Substitutions in a nanobody against an IPT/TIG domain protein

The target is an IPT/TIG domain-containing protein from Gemmatimonadota, possibly just one domain of it. All structures and outcomes here are computed predictions, not measurements.

Target sequence: MRRLGVLLLIGVLGACSDEGPVAGAGTLTATLTSPAGAEGAAVLTLFGDGLGAITAVGETEVHARTGDSSTRVVLVHPTGGSLSFAVAVADTTSPPTWVLEDVAGPDDVLRGDLSGYGVEFAR

Starting nanobody: QVQLVESGGGLVQAEGSLRLSCLVSGDDFRVFFQGWYRQAPGKQREFVARIFRFGFTTYADSVRGRFTISKDNSKKTLYLQMGSLQPEDTAVYYCRLSSETSYWGQGTQVTVSS

In silico complex, binder last:
Amino acid sequence: MRRLGVLLLIGVLGACSDEGPVAGAGTLTATLTSPAGAEGAAVLTLFGDGLGAITAVGETEVHARTGDSSTRVVLVHPTGGSLSFAVAVADTTSPPTWVLEDVAGPDDVLRGDLSGYGVEFAR
Amino acid sequence: QVQLVESGGGLVQAEGSLRLSCLVSGDDFRVFFQGWYRQAPGKQREFVARIFRFGFTTYADSVRGRFTISKDNSKKTLYLQMGSLQPEDTAVYYCRLSSETSYWGQGTQVTVSS
């Protein structure tokens, strides 16, 4: 995600754009990229310093468990769709690295081949 | 050649408890999750609870707080502890193992009388 500095808008409308990377603590939105487009569930492991709260985005149900050096995340979509979550990070210019452990389609059956899958982070 | 065999169903009075078991037998296979589903008369099969590998659990809203899913990998057994049972929990309960295909048990009847 490339961002230019964004001039502050007048007032407290909360209309600020998520333009460009901003050094320091913040929240990133992670989205599973899928060649199939819609998925039912996924399991991934995140690595990074200062990983904080993991919260739901959209219709995606999220569950997380933070260990000493990694965080495990389970994503579930009730009807099949885009899988996303938000993660608090120590530095939004340094997103977590990840391992995608499992993906299952809307029928909750494992995808056998995860080539073309990934995770994208955005502010 | 994966087999799932449920047990522990029966007749119980409202507010009672039951524990269902599901014995998994067969060859090596990658497990995504194991879970319980149920089908009441005249209704479609519905999700009840599941446990993912790594131990995460999710529940249907209608059973959250009353039912607990767990597994014992050394015994290859999935459990559903059902508490505070109500007549609307009456159904055939099915064990499921999700992998590169879905495996289903034959079901065990749970009947909750008022």

Residues are numbered sequentially along each chain, not by an antibody scheme. The nanobody's CDR2 lays F52, F54 and F56 across target strands bearing V43, H63, V74 and V76. Its R30 and R53 pair with target D102, while CDR3 hydrogen-bonds to the backbone of the target loop from D107 to L110. This is the first working design, and all substitutions are in the nanobody.

Trial 1. F52V+S99G changes a CDR2 ring resting on target V74 and V76, and a CDR3 serine bonded to target L110. The pair is predicted to be neutral and is not kept. V52 reaches only V74, while G99 preserves the L110 bond, which runs between backbones and needs no side chain.

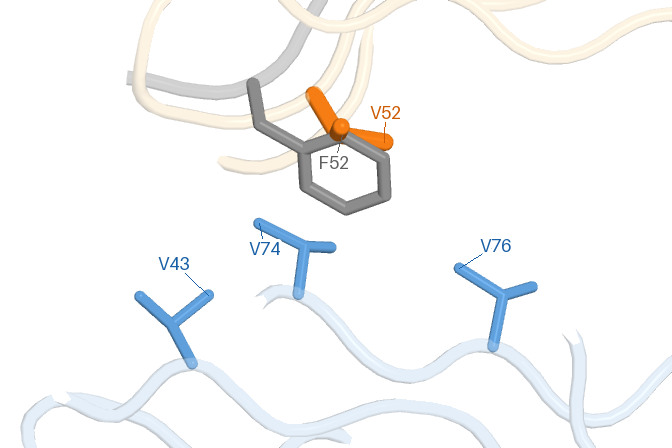
F52V near target V43, V74 and V76, with the old side chain gray, the new one orange and target residues blue. These views use one predicted model apiece and draw its polar contacts as dashes; the text goes by what most predictions agree on, which may be fewer bonds.

Trial 2. F54Y+F56L alters CDR2, where F54 touches target V43, R72 and E101, and F56 covers H63, A64, R65, R72 and V74. The prediction is deleterious, so the working design stands. Y54 hydrogen-bonds to E101 but loses a backbone bond to R65, and L56 retains only R65 and V74. Leucine may cover this patch less well than a flat ring.

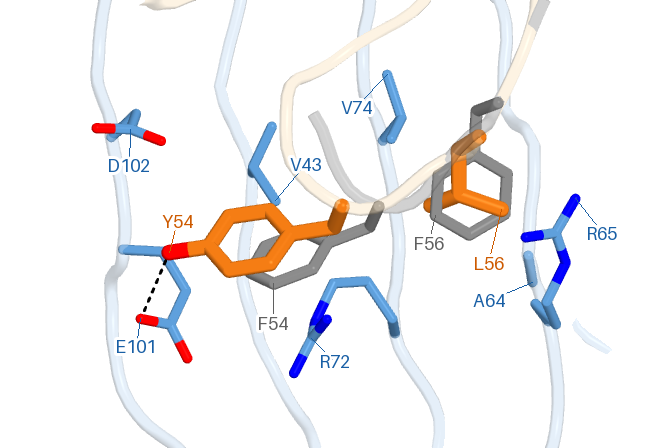
F54Y and F56L with target V43, R65, R72, V74 and E101.

Trial 3. F52I+R96Y replaces the ring over target V74 and V76 and a CDR3 arginine bonded to the target D107 backbone. This is predicted to be deleterious and is dropped. I52 misses V76, and Y96 bonds to target D108 instead. Since V52 also missed V76 in a neutral variant, losing a positive charge beside the acidic loop is the likelier cost.

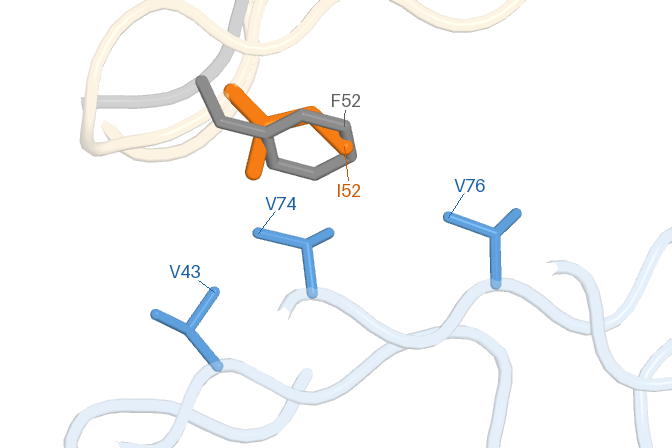
F52I beside target V43, V74 and V76.

Trial 4. R30P+R50K changes CDR1's R30, which engages target D102, L110 and the E101 backbone, and CDR2's R50, salt-bridged to target D108. The variant is set aside with a deleterious prediction. K50 keeps its bridge, but P30 only grazes L110, suggesting that the loss lies at position 30.

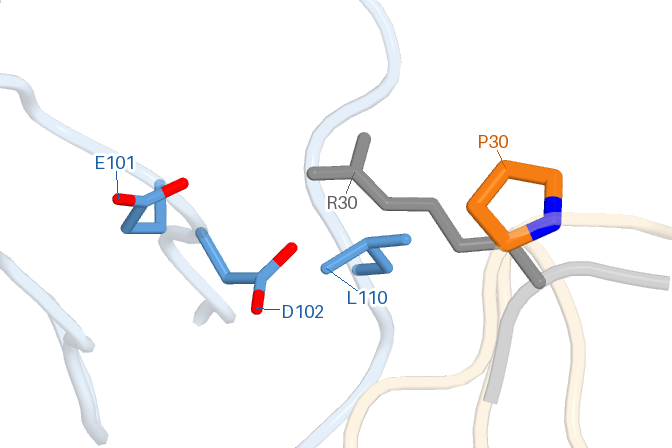
R30P with target E101, D102 and L110.

Trial 5. F52L+F54Y revisits the rings over target V74 and V76 and against target V43, R72 and E101. Predicted to be beneficial, the pair enters the working design. L52 keeps both valines and adds target H63. Y54 hydrogen-bonds to E101 and meets V74 while holding its backbone bond to R65. Leucine's reach and tyrosine's hydroxyl could each help.

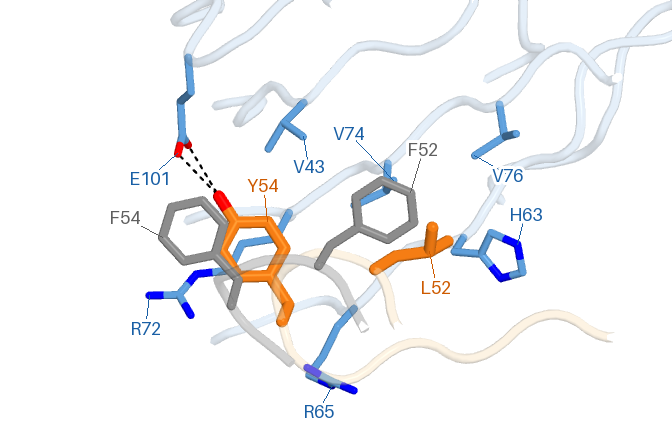
F52L and F54Y among target V43, H63, V74, V76 and E101.

Trial 6. Y54I+F56H changes the CDR2 aromatics that together span target V43, H63 to R65, R72, V74 and E101. The predicted effect is strongly deleterious, and neither is kept. The pose shifts, I54 touches only V74, and the nanobody's R30 loses target D102. Although the new H56 hydrogen-bonds to target H63, the larger rings probably seat the loop better.

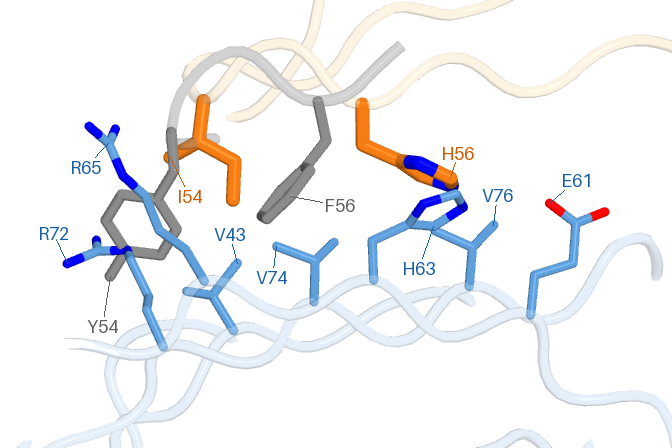
Y54I and F56H with target V43, H63, R65, R72 and V74.

Trial 7. F32L+T58S changes a CDR1 ring against target A41, V43, D102, A104 and L110, and a CDR2 threonine against target H63. The outcome is predicted to be beneficial, and both are carried forward. L32 settles against A41, D108 and L110, and S58 hydrogen-bonds to target E61, though the nanobody's R50 loses its D108 bridge. The new bond or an easier fit at 32 may account for the gain.

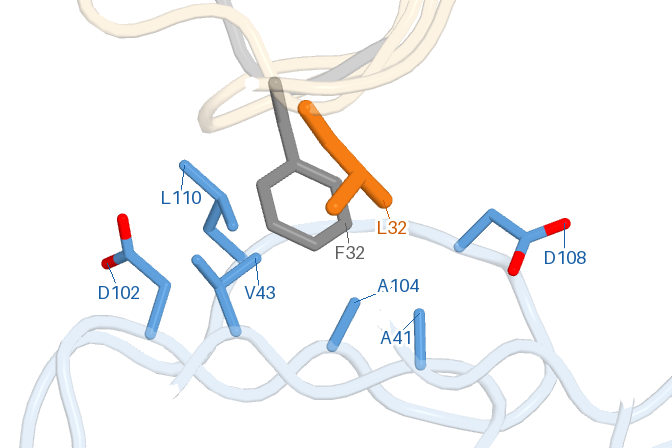
F32L with target A41, V43, D102, A104, D108 and L110.

Trial 8. R30T+R50F removes one arginine paired with target D102 and another that now only brushes target V76 and D108. The variant is predicted to be strongly deleterious and is discarded. No reliable pose emerges, so new contacts cannot be read. Losing positive charge against this acidic surface is a plausible cause.

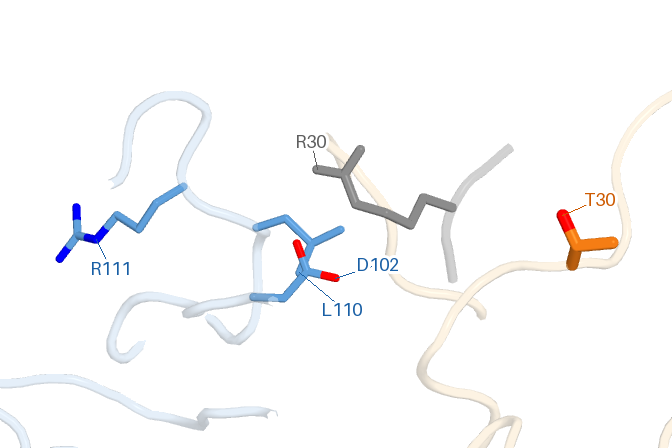
R30T overlaid on the working design's pose, near target D102, L110 and R111.

Trial 9. F33L+F56Y changes a CDR1 ring against target D108 and the CDR2 ring over target H63, A64, R65 and V74. With a neutral prediction, the working design stays. L33 still meets D108. Y56 keeps the ring's footprint and hydrogen-bonds to the backbone of target R65 and R72, so the hydroxyl seems tolerated, without a net gain for the pair.

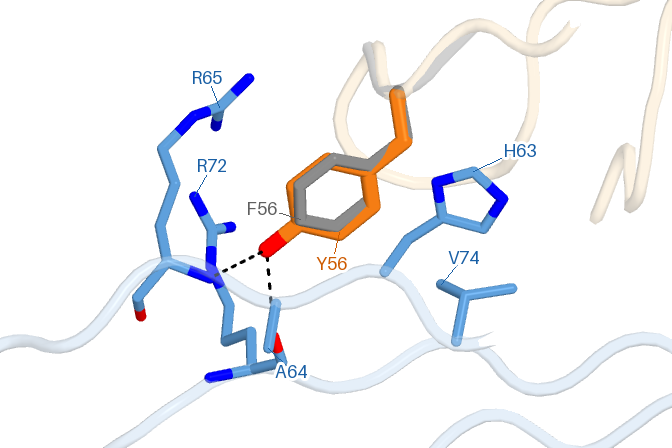
F56Y against target H63, A64, R65, R72 and V74.

Trial 10. R50L+R96G replaces the arginine skirting target V76 and D108, and the one bonded to the target D107 backbone and salt-bridged to D108. A strongly deleterious prediction rules the pair out. The complex has no dependable pose, perhaps because the acidic loop loses both nearby positive charges.

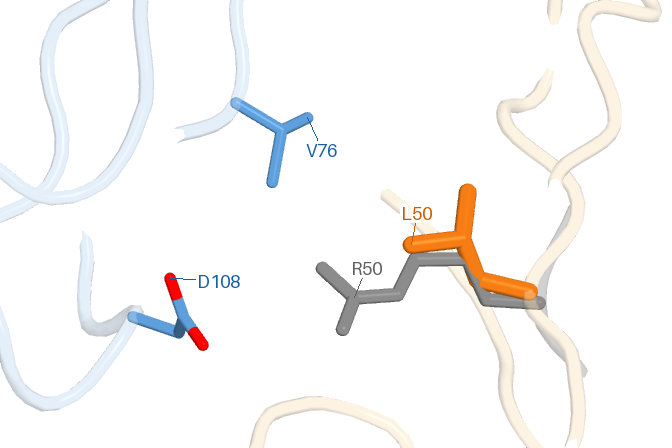
R50L superimposed on the working design's pose, with target V76 and D108.

Trial 11. L32F+F56L changes the leucine against target A41, D108 and L110, and the ring over target H63 to R65 and V74. This is predicted to be strongly deleterious and is not adopted. F32 recovers its earlier contacts, but L56 hardly reaches the strands, and the nanobody's L52 loses target H63 and V76. As in trial 2, leucine at 56 may undermine CDR2, though the reversion could contribute.

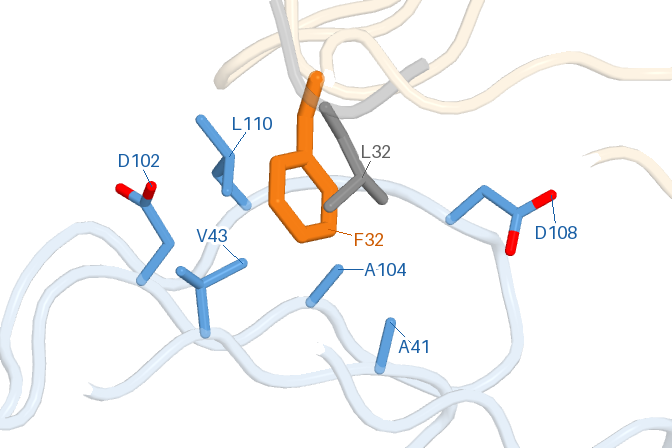
L32F with target A41, V43, D102, A104, D108 and L110.

Trial 12. R50L+S99F changes the arginine near target D108 and the serine whose backbone bonds to target L110. The prediction is strongly deleterious, leaving the working design unchanged. No trustworthy pose is found. Lost charge at 50 or excess bulk at 99 could be responsible.

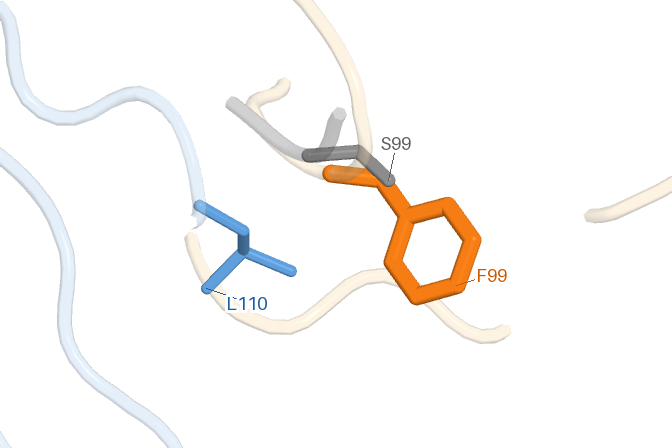
S99F placed on the working design's pose, beside target L110.

Trial 13. G55D+E100Y alters a CDR2 glycine with no lasting target contact and a CDR3 glutamate that grazes target V109 and L110. The pair is predicted to be beneficial and joins the working design. Y100 lies against target L110 and G112, the nanobody's R50 regains its D108 bridge, and D55 makes no stable contact. Trading an acid for a ring near an acidic loop plausibly helps, although D55's share is unknown.

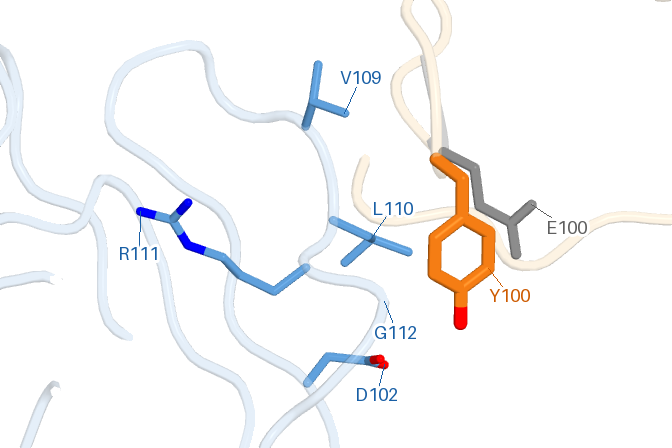
E100Y with target D102, V109, L110, R111 and G112.

Trial 14. T101E+S102A changes CDR3 residues that lightly touch target V109 and, for S102, target D107. The predicted effect is neutral, and neither is retained. Both new side chains merely skim V109, consistent with positions at the rim of the interface.

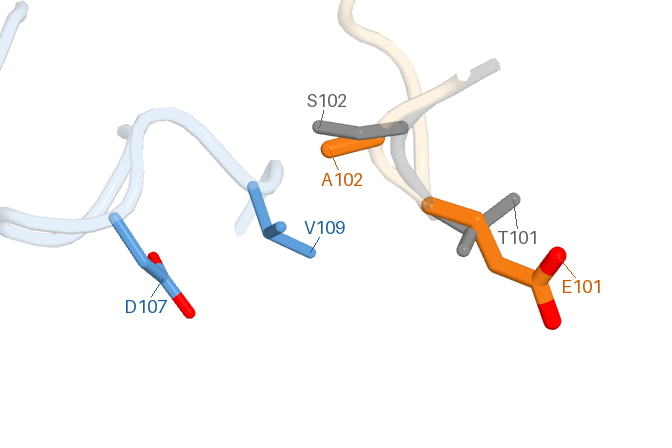
T101E and S102A near target D107 and V109.

Trial 15. L52F+S99Y changes the leucine against target H63, V74 and V76, and the serine bonded to target L110. Predicted to be strongly deleterious, the variant is dropped. F52 loses H63, and Y99 keeps the backbone bond, but the nanobody's R30 loses L110 and its R50 loses target D108. A ring at 99 may disturb neighboring contacts, though the reversion at 52 confounds this.

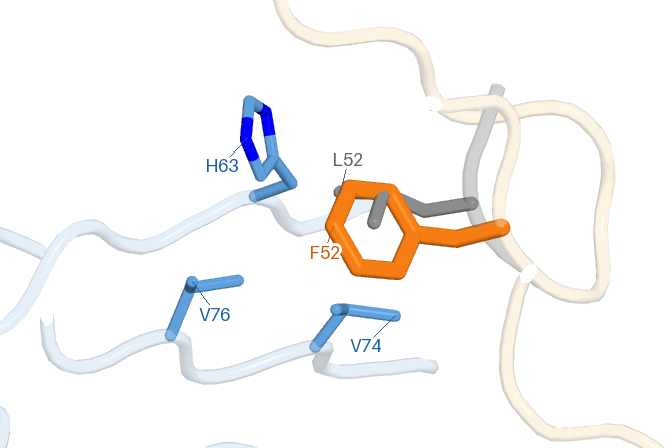
L52F beside target H63, V74 and V76.

Trial 16. S58Q+R96G replaces the serine bonded to target E61 and the arginine bonded to the target D107 backbone. The result is predicted to be strongly deleterious, so both are discarded. Q58 still bonds to E61, whereas G96 has no lasting contact and the nanobody's L32 loses target A41 and D108. The missing arginine is the likelier cause.

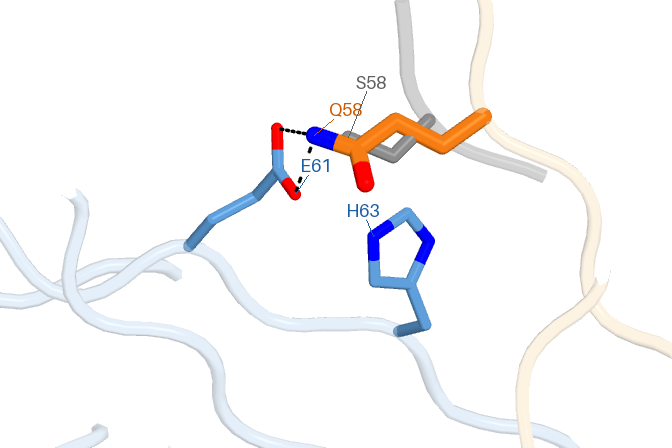
S58Q with target E61 and H63.

Trial 17. F56M+S58T changes the ring over target H63 to R65 and V74, and the serine bonded to target E61. The working design remains, as the prediction is strongly deleterious. M56 touches the same residues as the ring, while T58 trades the E61 bond for contact with H63. That bond and the ring's rigidity may both matter, but the contacts hardly explain so large a loss.

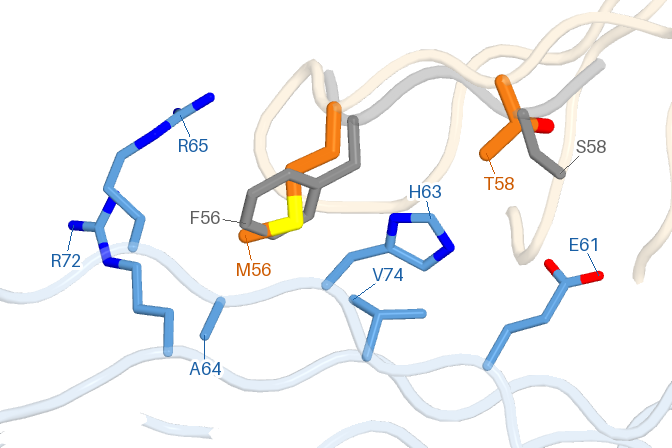
F56M and S58T with target E61, H63, A64, R65 and V74.

Trial 18. S98Y+Y100I changes the CDR3 serine bonded to the target D108 backbone and the ring against target L110 and G112. This is predicted to be strongly deleterious and is not kept. Y98 leans on D108 without the hydrogen bond, and I100 scarcely reaches V109 and L110. Both changes probably loosen CDR3's hold on the loop.

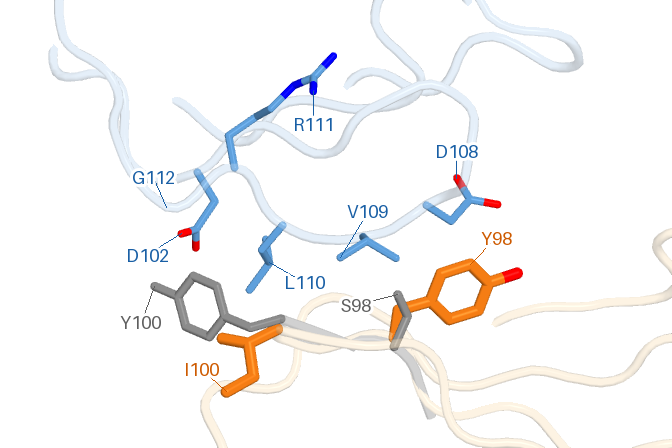
S98Y and Y100I along target D108, V109, L110 and G112.

The best design is the one from trial 13, carrying F32L+F52L+F54Y+G55D+T58S+E100Y. It has a confidently modelled interface and is predicted to bind far better than the start.

Final nanobody: QVQLVESGGGLVQAEGSLRLSCLVSGDDFRVLFQGWYRQAPGKQREFVARILRYDFTSYADSVRGRFTISKDNSKKTLYLQMGSLQPEDTAVYYCRLSSYTSYWGQGTQVTVSS

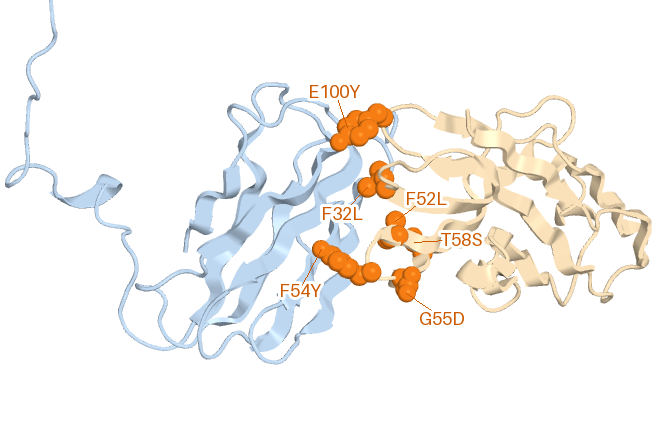
The final complex, with the target pale blue, the nanobody pale orange and side chains that differ from the start as orange spheres.

Because substitutions came in pairs, individual preferences are inferences. Over the target strands around V43, H63 and V74, the predictions favor a nanobody with leucine at 52, tyrosine at 54 and phenylalanine or tyrosine at 56. They also favor serine at 58 to bond with target E61, and leucine at 32 between target A41 and L110.

Around the target's acids, the predictions favor arginines: 30 and 53 toward D102, and 50 and 96 toward the loop bearing D107 and D108. Position 53 was never varied. CDR3 fares best with small residues at 98 and 99, hydrogen-bonded to that loop's backbone, and tyrosine at 100 against target L110 and G112. The changes to avoid, on these predictions, are removing the arginines at 30, 50 or 96, putting aliphatic residues or histidine at 56, and placing bulky rings at 98 or 99.